# Side-chain recognition between a minibinder and an anti-sigma factor antagonist

The target was an anti-sigma factor antagonist from a Lentisphaerota bacterium.

Target sequence: MEIITEKVGTVLKMSIKGRLVVSTTEEFKNALADAVVENQQIVLDLTEMSYIDSSGLGAMVFAQQKLSEKGGELRLAGLQPKPRIVFDITKVYRIFEIFDSVDMAIESFNSNA

Starting binder sequence: SSKRFKIEELDEKDLESIIRIAKGLIERMKKEGFDPELVEFFEEIYEQLIEQLIKVRRERRRNQ

Predicted structure:
């Protein structure tokens, strides 16, 4: 599992490649916790994320709560078909704004301009 | 996409996998002190998944 971060204006883009499961999630949790400290606008690029379990989902939900407390937001982009089933069925899309592409998610932070 | 997947479209294996995910998410949310109304919302989804799994398992047994 690989994590790549890139600052795009005021937005931190965090790209995930591989599986977010108990055996691989500790690195993701740590990266997300660090990102929340320094950033208010985060886009998770899930274009190359092939699977997710409760550990990964929990990390995302916790990060969204922390961002919300400081006026920020975690937005998601590029869900593959299989993880998307998880998001649709569990209705976690009620917690996150989810976009078809990373560019749309990044631009969404400027939609009120 | 404009269309969301529905619980009724899942096979038994996918239901079992997603039920484990929903249960773990609910447990984490309770531990971390999330809004009880939000937790109840996800618990209701969890119960719907369990009901669908029971239905799918009954149908499998009838076809055996």
């Amino acid at each position: 599992m690989e994590i790549i971060t890139e600052k795009v204006g005021t937005v931190l883009k965090m790209s995930i490649k591989g599986r977010l499961v108990v055996s691989t999630t500790e690195e993701f949790k740590n990266a997300l916790a660090d990102a929340v400290v320094e950033n208010q606008q985060i886009v998770l690029d899930l274009t190359e994320m092939s699977y997710i379990d409760s550990s990964g989902l929990g990390a995302m939900v916790f990060a969204q709560q922390k961002l919300s407390e400081k006026g920020g937001e975690l937005r998601l982009a590029g869900l593959q078909p299989k993880p998307r089933i998880v998001f649709d069925i569990t209705k976690v899309y009620r917690i996150f704004e989810i976009f078809d592409s990373v560019d749309m998610a990044i631009e969404s932070f400027n939609s009120n301009a | 996409s404009s269309k969301r997947f529905k619980i009724e479209e899942l096979d038994e294996k996918d239901l079992e996998s997603i039920i484990r995910i929903a249960k773990g998410l609910i447990e984490r949310m309770k531990k971390e002190g999330f809004d009880p109304e939000l937790v109840e919302f996800f618990e209701e989804i969890y119960e719907q998944l369990i009901e669908q799994l029971i239905k799918v398992r009954r149908e499998r047994r009838r076809n055996q």

All structures and outcomes here were computed rather than measured, with each effect judged by comparing predicted interfaces.

## The N-terminal loop and the helical face

The first design made the mutation K6W in the binder's N-terminal loop, where lysine only grazed the target's I89. Computed binding fell sharply against the reference, the best design so far and at this point the starting sequence. The model could no longer place the binder with confidence. So marginal a contact did not explain the loss, though a bulky indole may have disturbed the loop.

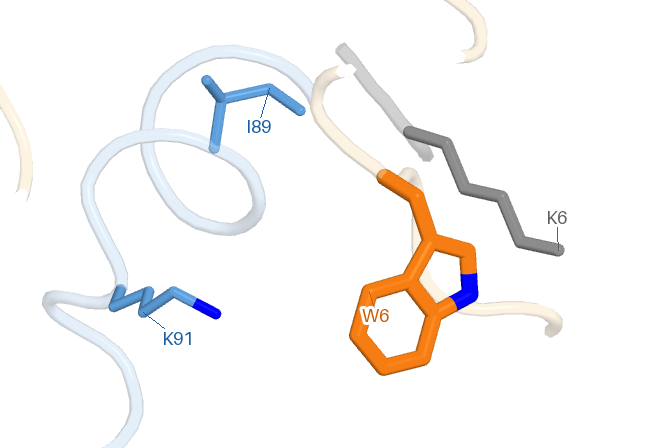
K6W near the target's I89 and K91, with the old side chain gray, the new one orange and target residues blue. Here and below, any dashes link polar atoms that lie close in one sampled model; the text goes by what most predictions agree on, which may be fewer bonds.

F42V shortened a residue of the binder's second helix that lay against the target's V92 and I95. The predicted effect was strongly negative, and no reliable pose emerged. Valine is hydrophobic too, but it probably could not reach across the space the ring had filled.

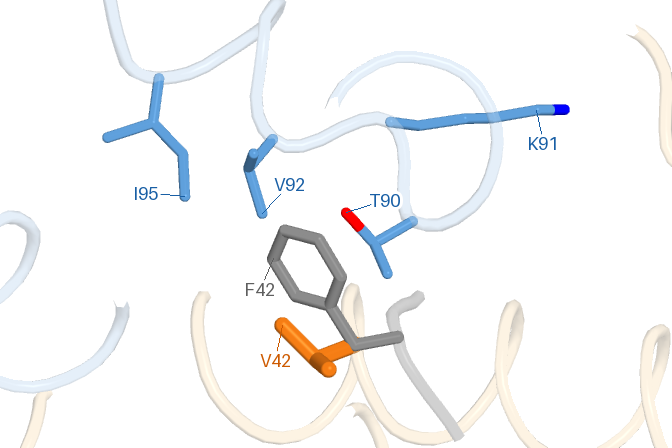
F42V beside the target's T90, K91, V92 and I95.

In F5Y+I18T, the original F5 rested on the target's I85 and D88, with a backbone hydrogen bond to D88, while I18 in the first helix touched the target's V86 and I89. The modelled interaction got weaker. Y5 preserved the phenylalanine's contacts, but T18 kept only I89, and the binder's R4 lost its salt bridge to D88. A small polar residue facing a greasy patch was a plausible cause, although the mutations were not separated.

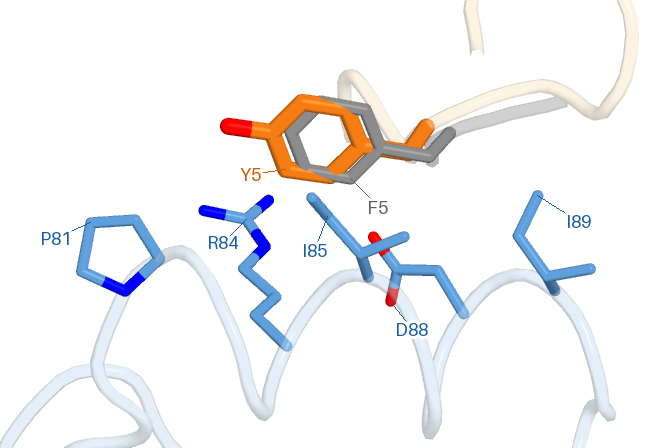
F5Y with the target's R84, I85, D88 and I89.

I21L+L49F altered both helices, where I21 met the target's D53 and V86, and L49 met its I89. By the model, this design was much less likely to bind, and its placement was uncertain. Both mutations kept a hydrophobic side chain, so shifted branching or added bulk may have spoiled the fit.

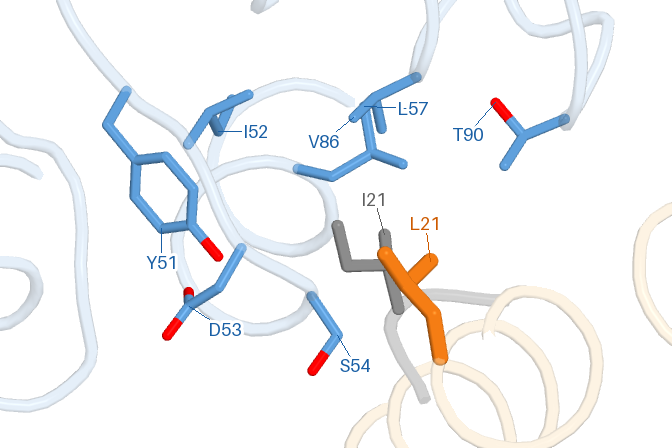
I21L among the target's D53, S54, L57 and V86.

I18Y+F41Q enlarged the residue facing the target's V86 and I89, and removed a ring lying along its K91 and R94. Computed binding went down, with no dependable pose to inspect. Tyrosine may have crowded its site, or glutamine may have been a poor cover for the hydrocarbon stems of lysine and arginine. The starting sequence remained the reference.

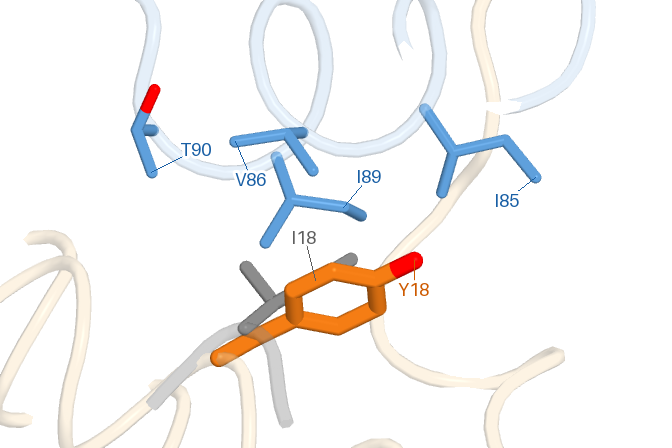
I18Y next to the target's I85, V86, I89 and T90.

## The connecting loop and the edges of the interface

F34M changed the loop between the binder's helices, where phenylalanine touched the target's V61, F62 and Q65. The predicted effect was positive, and this design became the reference. M34 held on to V61 and Q65 but not F62. A flexible side chain may have settled more easily here, though the contacts offered no clear explanation.

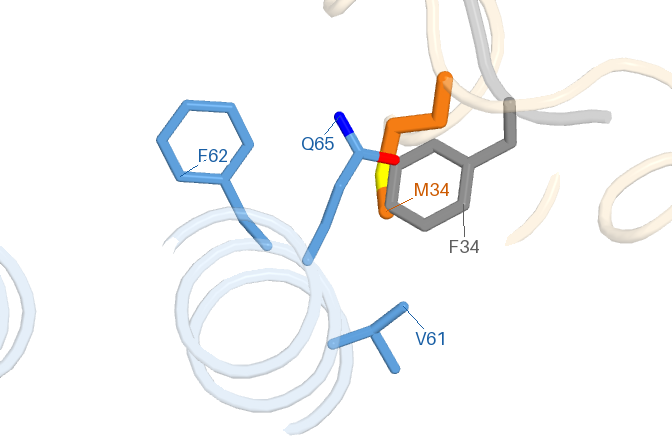
F34M against the target's V61, F62 and Q65.

The next design combined K6F+I21Y+M29F+F42M. In the reference, K6 brushed the target's I89, I21 sat against its D53, S54 and V86, F42 covered its V92 and I95, and M29 had no lasting partner. The modelled interaction became far weaker, and the complex could not be predicted confidently. No single cause could be assigned, but an aromatic residue at position 6 and loss of the ring at 42 both echoed earlier setbacks.

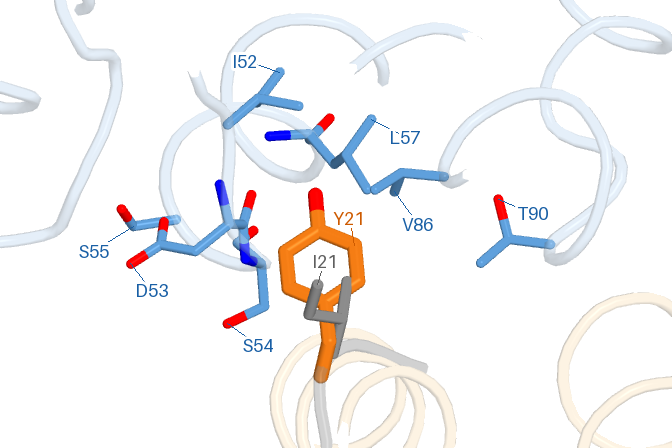
I21Y, with the variant laid onto the earlier design's pose, near the target's D53, S54, L57 and V86.

F5Y+K6E returned to the N-terminal loop, where F5 contacted the target's I85 and D88, and K6 skimmed its I89. Computed binding went up, and both mutations were carried forward. Y5 retained the backbone hydrogen bond to D88 and extended its contacts to the target's R84 and I89, while E6 stayed peripheral. The broader tyrosine contact may have helped, as may an acidic residue near the target's basic R84 and K91. The result also cast more suspicion on I18T in the earlier pairing with F5Y.

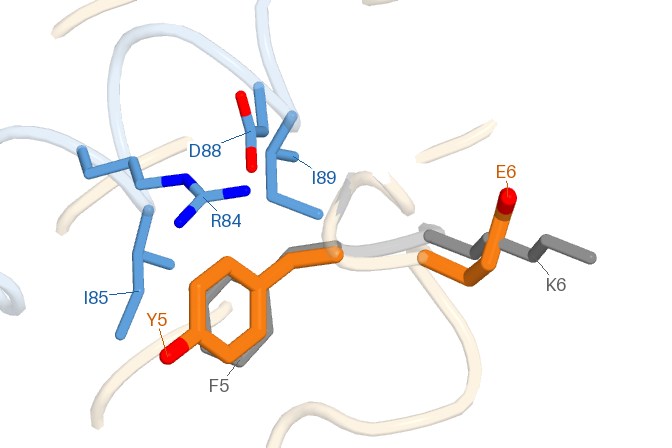
F5Y+K6E alongside the target's R84, I85, D88 and I89.

R4Y+I18A+F41M+L49I touched several parts of the interface. R4 had formed a salt bridge with the target's D88 and leaned on its Y93, I18 and L49 had met its I89, and F41 had lain along its K91 and R94. The design was far less likely to bind, by the model, and lacked a trustworthy pose. Losing a charge pair while trimming hydrophobic contacts was probably too much at once.

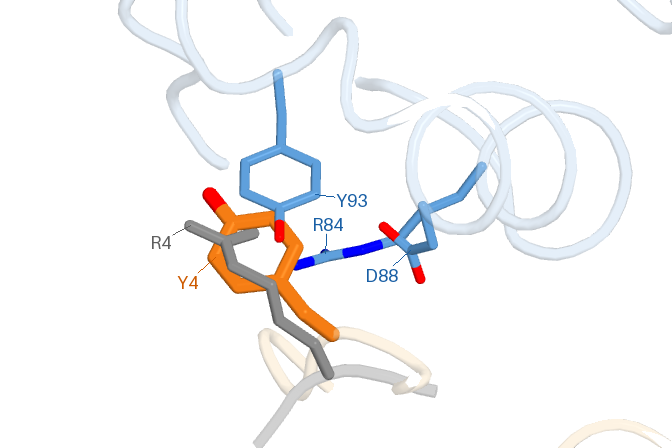
R4Y near the target's R84, D88 and Y93.

In R4H+E8R+R28F+I45V, the outgoing R4 again had the target's D88 and Y93 as partners, and E8 had none that persisted. R28 touched the target's S54 and S55, close to the like charge of its K29, and I45 contacted its T90 and K91. The modelled interaction got stronger, making this the new reference.

H4 replaced the salt bridge with a hydrogen bond to D88 and stayed against Y93. R8 made no regular contact, and V45 kept the isoleucine's partners. F28 lay over the target's G58, where the absence of a side chain leaves room for a flat ring. Covering that surface while removing a charge repulsion was an appealing explanation, but R28F was never tested alone.

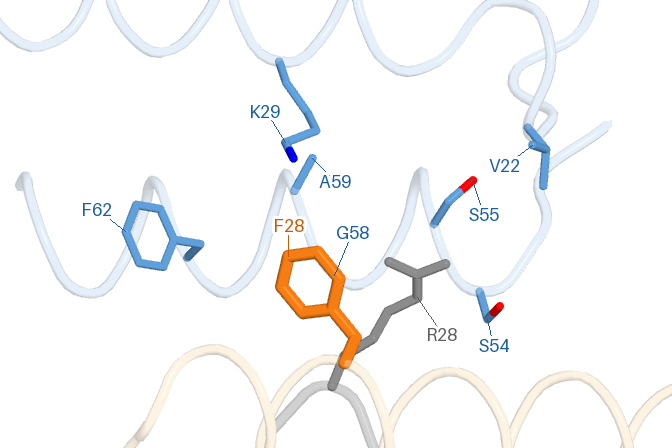
R28F with the target's K29, S54, S55, G58 and F62.

## The hydrophobic contacts from I89 to I95 and their neighbours

L10M+E32T+L38V+F41Q replaced residues that touched the target's I89, F62, I95 and the K91–R94 pair, respectively. The predicted effect was negative. M10 added a contact with the target's I85, T32 stayed on F62, and the binder's F42 picked up K91, but V38 and Q41 both lost steady contact with the target. The additions apparently did not make up for the thinner coverage by the second helix.

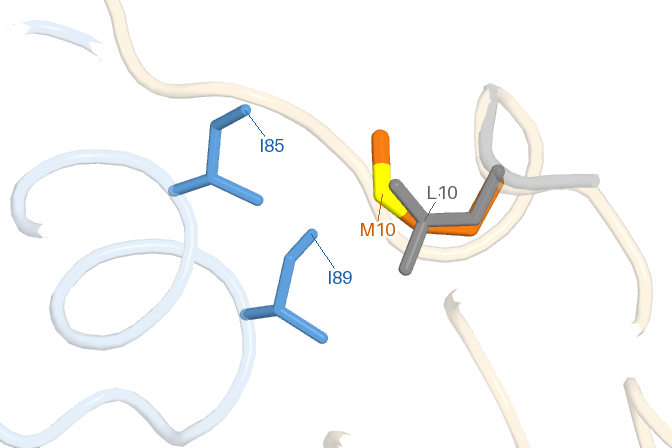
L10M beside the target's I85 and I89.

K3P+I21V changed a lysine with no persistent partner and an isoleucine that now rested on the target's S54 and V86. Computed binding declined. P3 only just reached the target's D88, and its neighbour H4 lost both D88 and Y93, including the hydrogen bond. V21 touched D53 and S54 but no longer V86. Proline may have redirected the loop, and the shorter valine may have left a gap; either could account for the result.

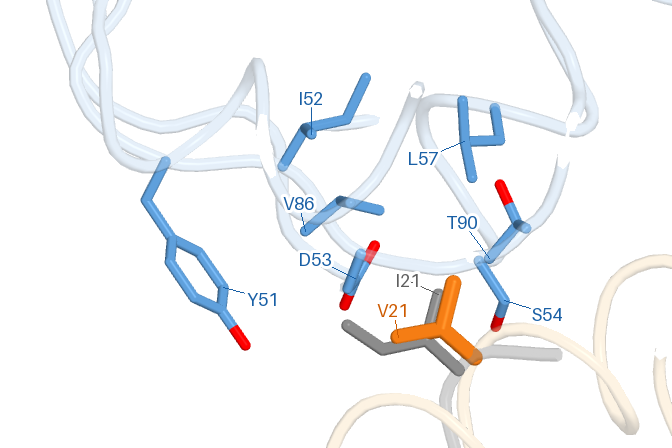
I21V among the target's D53, S54, L57 and V86.

I18V+V39T modified a contact with the target's I89 and a position with no consistent role at the interface. Computed binding was essentially unchanged, so the reference stayed. V18 still reached I89, and T39 remained uninvolved. Position 18 seemed able to spare one carbon while staying branched and nonpolar.

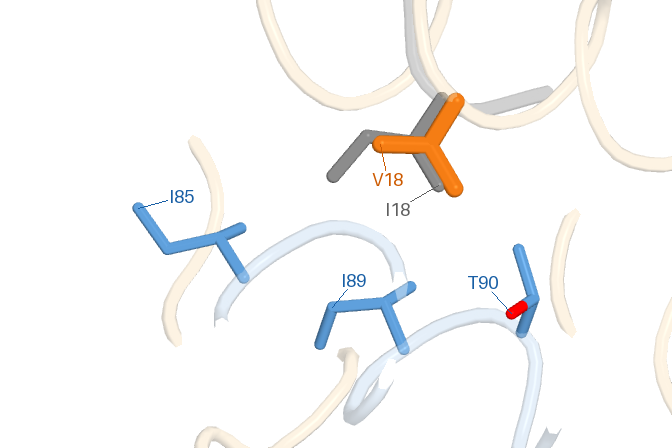
I18V near the target's I85, I89 and T90.

F42Q put an amide in place of the ring against the target's V92 and I95. By the model, the binder was less likely to bind. Q42 formed a hydrogen bond to the backbone of the target's T90 but gave up both hydrophobic contacts. Together with F42V, this suggested that the site needed size as well as nonpolar character, and that a new hydrogen bond was insufficient compensation.

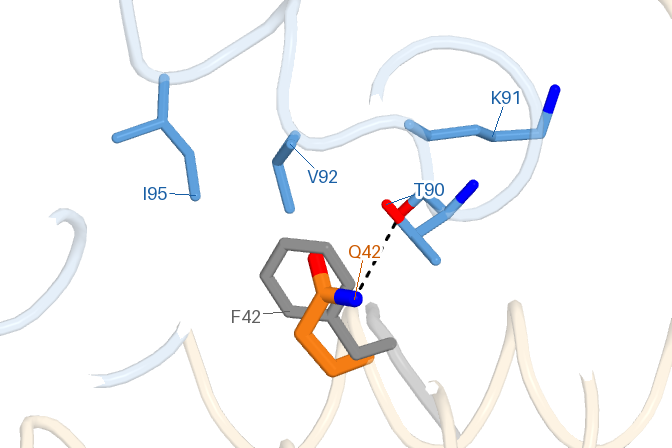
F42Q with the target's T90, K91, V92 and I95.

## The target helix from S54 to Q65

M34F restored the original residue where methionine now touched the target's V61, F62 and Q65. The predicted effect was about neutral, and M34 was retained. F34 contacted V61 and Q65; elsewhere, the binder's E32 lost F62, and H4 lost Y93 and its hydrogen bond to D88. The contacts did not explain the even outcome. Methionine's earlier advantage appeared to depend on the surrounding sequence.

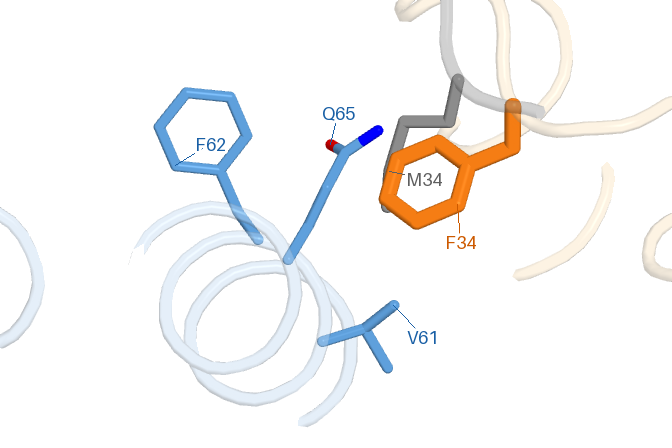
M34F against the target's V61, F62 and Q65.

I18V+L25V shortened first-helix residues facing the target's I89 and L57, respectively. The modelled interaction weakened. V18 kept I89, and V25 touched S54 as well as L57. The binder also gained a backbone hydrogen bond from D35 to the target's Q65, and contacts from F41 to I95 and from F42 to V61. Since I18V had been tolerated before, L25V was the likelier cause, perhaps because valine filled the site less well or favored the helix less. Additional contacts did not guarantee a better prediction.

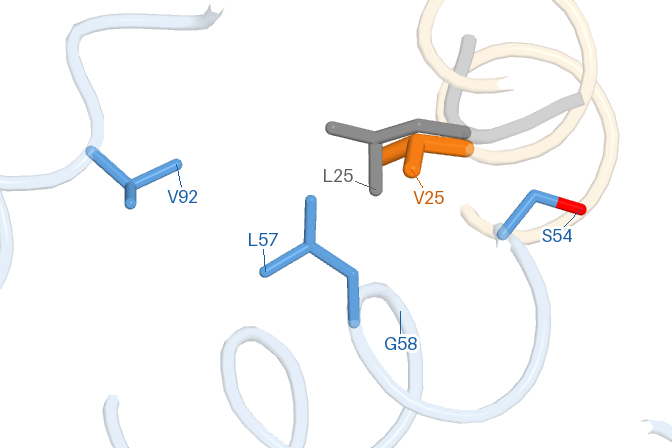
L25V next to the target's S54, L57, G58 and V92.

L10G+L25I+F41R+F42N replaced the leucines on the target's I89 and L57, and the rings on its K91–R94 and V92–I95 pairs. Computed binding dropped steeply, and the model found no convincing arrangement. Much hydrophobic surface had been removed, and R41 may also have been repelled by the target's K91 and R94, but the individual contributions could not be resolved.

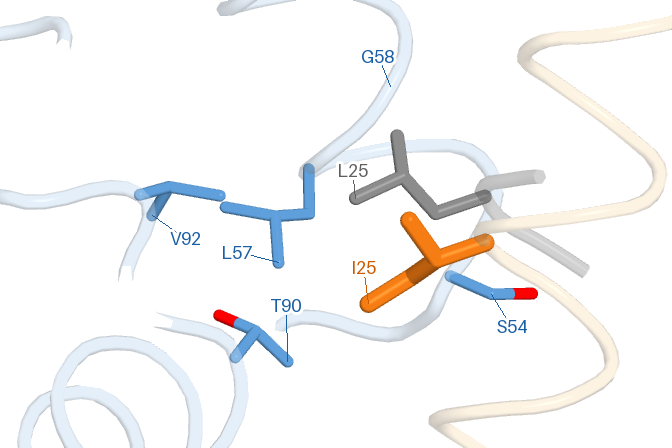
L25I near the target's S54, L57, G58, T90 and V92.

## What the target favors

The best design overall carried R4H+F5Y+K6E+E8R+R28F+F34M+I45V. It had a confidently predicted interface and, by the model, was much more likely to bind than the starting design.

Final binder sequence: SSKHYEIRELDEKDLESIIRIAKGLIEFMKKEGMDPELVEFFEEVYEQLIEQLIKVRRERRRNQ

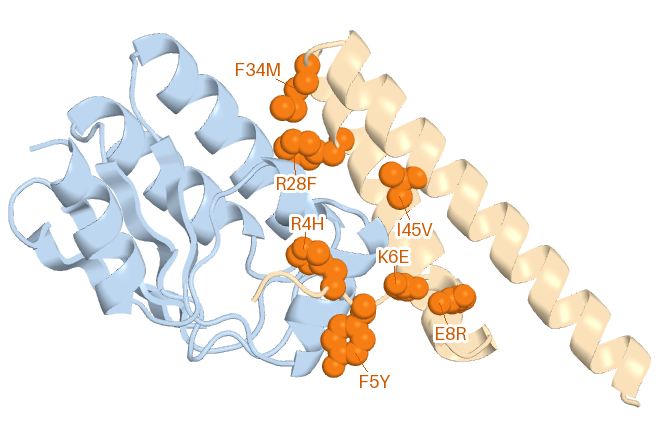
The whole final complex, with the target pale blue, the binder pale orange and side chains that differ from the start as orange spheres.

The predictions favored a broad hydrophobic face on the binder. The clearest preference was for F42 against the target's V92 and I95, where both a smaller and a polar side chain lowered computed binding. Evidence from combined mutations supported keeping F41 along the target's K91 and R94, L38 on I95, L25 on L57 and I21 on V86. The binder's I7, L10 and I18 supplied aliphatic cover for the target's I89, with valine tolerated at 18, as it was at 45 beside T90 and K91.

At the edges, the favored binder had a hydrogen-bond donor at position 4 for the target's D88, an aromatic residue at 5 with a backbone bond to the same aspartate, and an uncharged ring at 28 over the target's G58. Methionine or phenylalanine could serve at 34, against the target's V61 and Q65. The predictions argued against tryptophan at 6 and against trading hydrophobic packing at 42 for a polar contact. More tentatively, they disfavored proline at 3, bulky aromatics at 18 and 21, and replacing the ring at 41.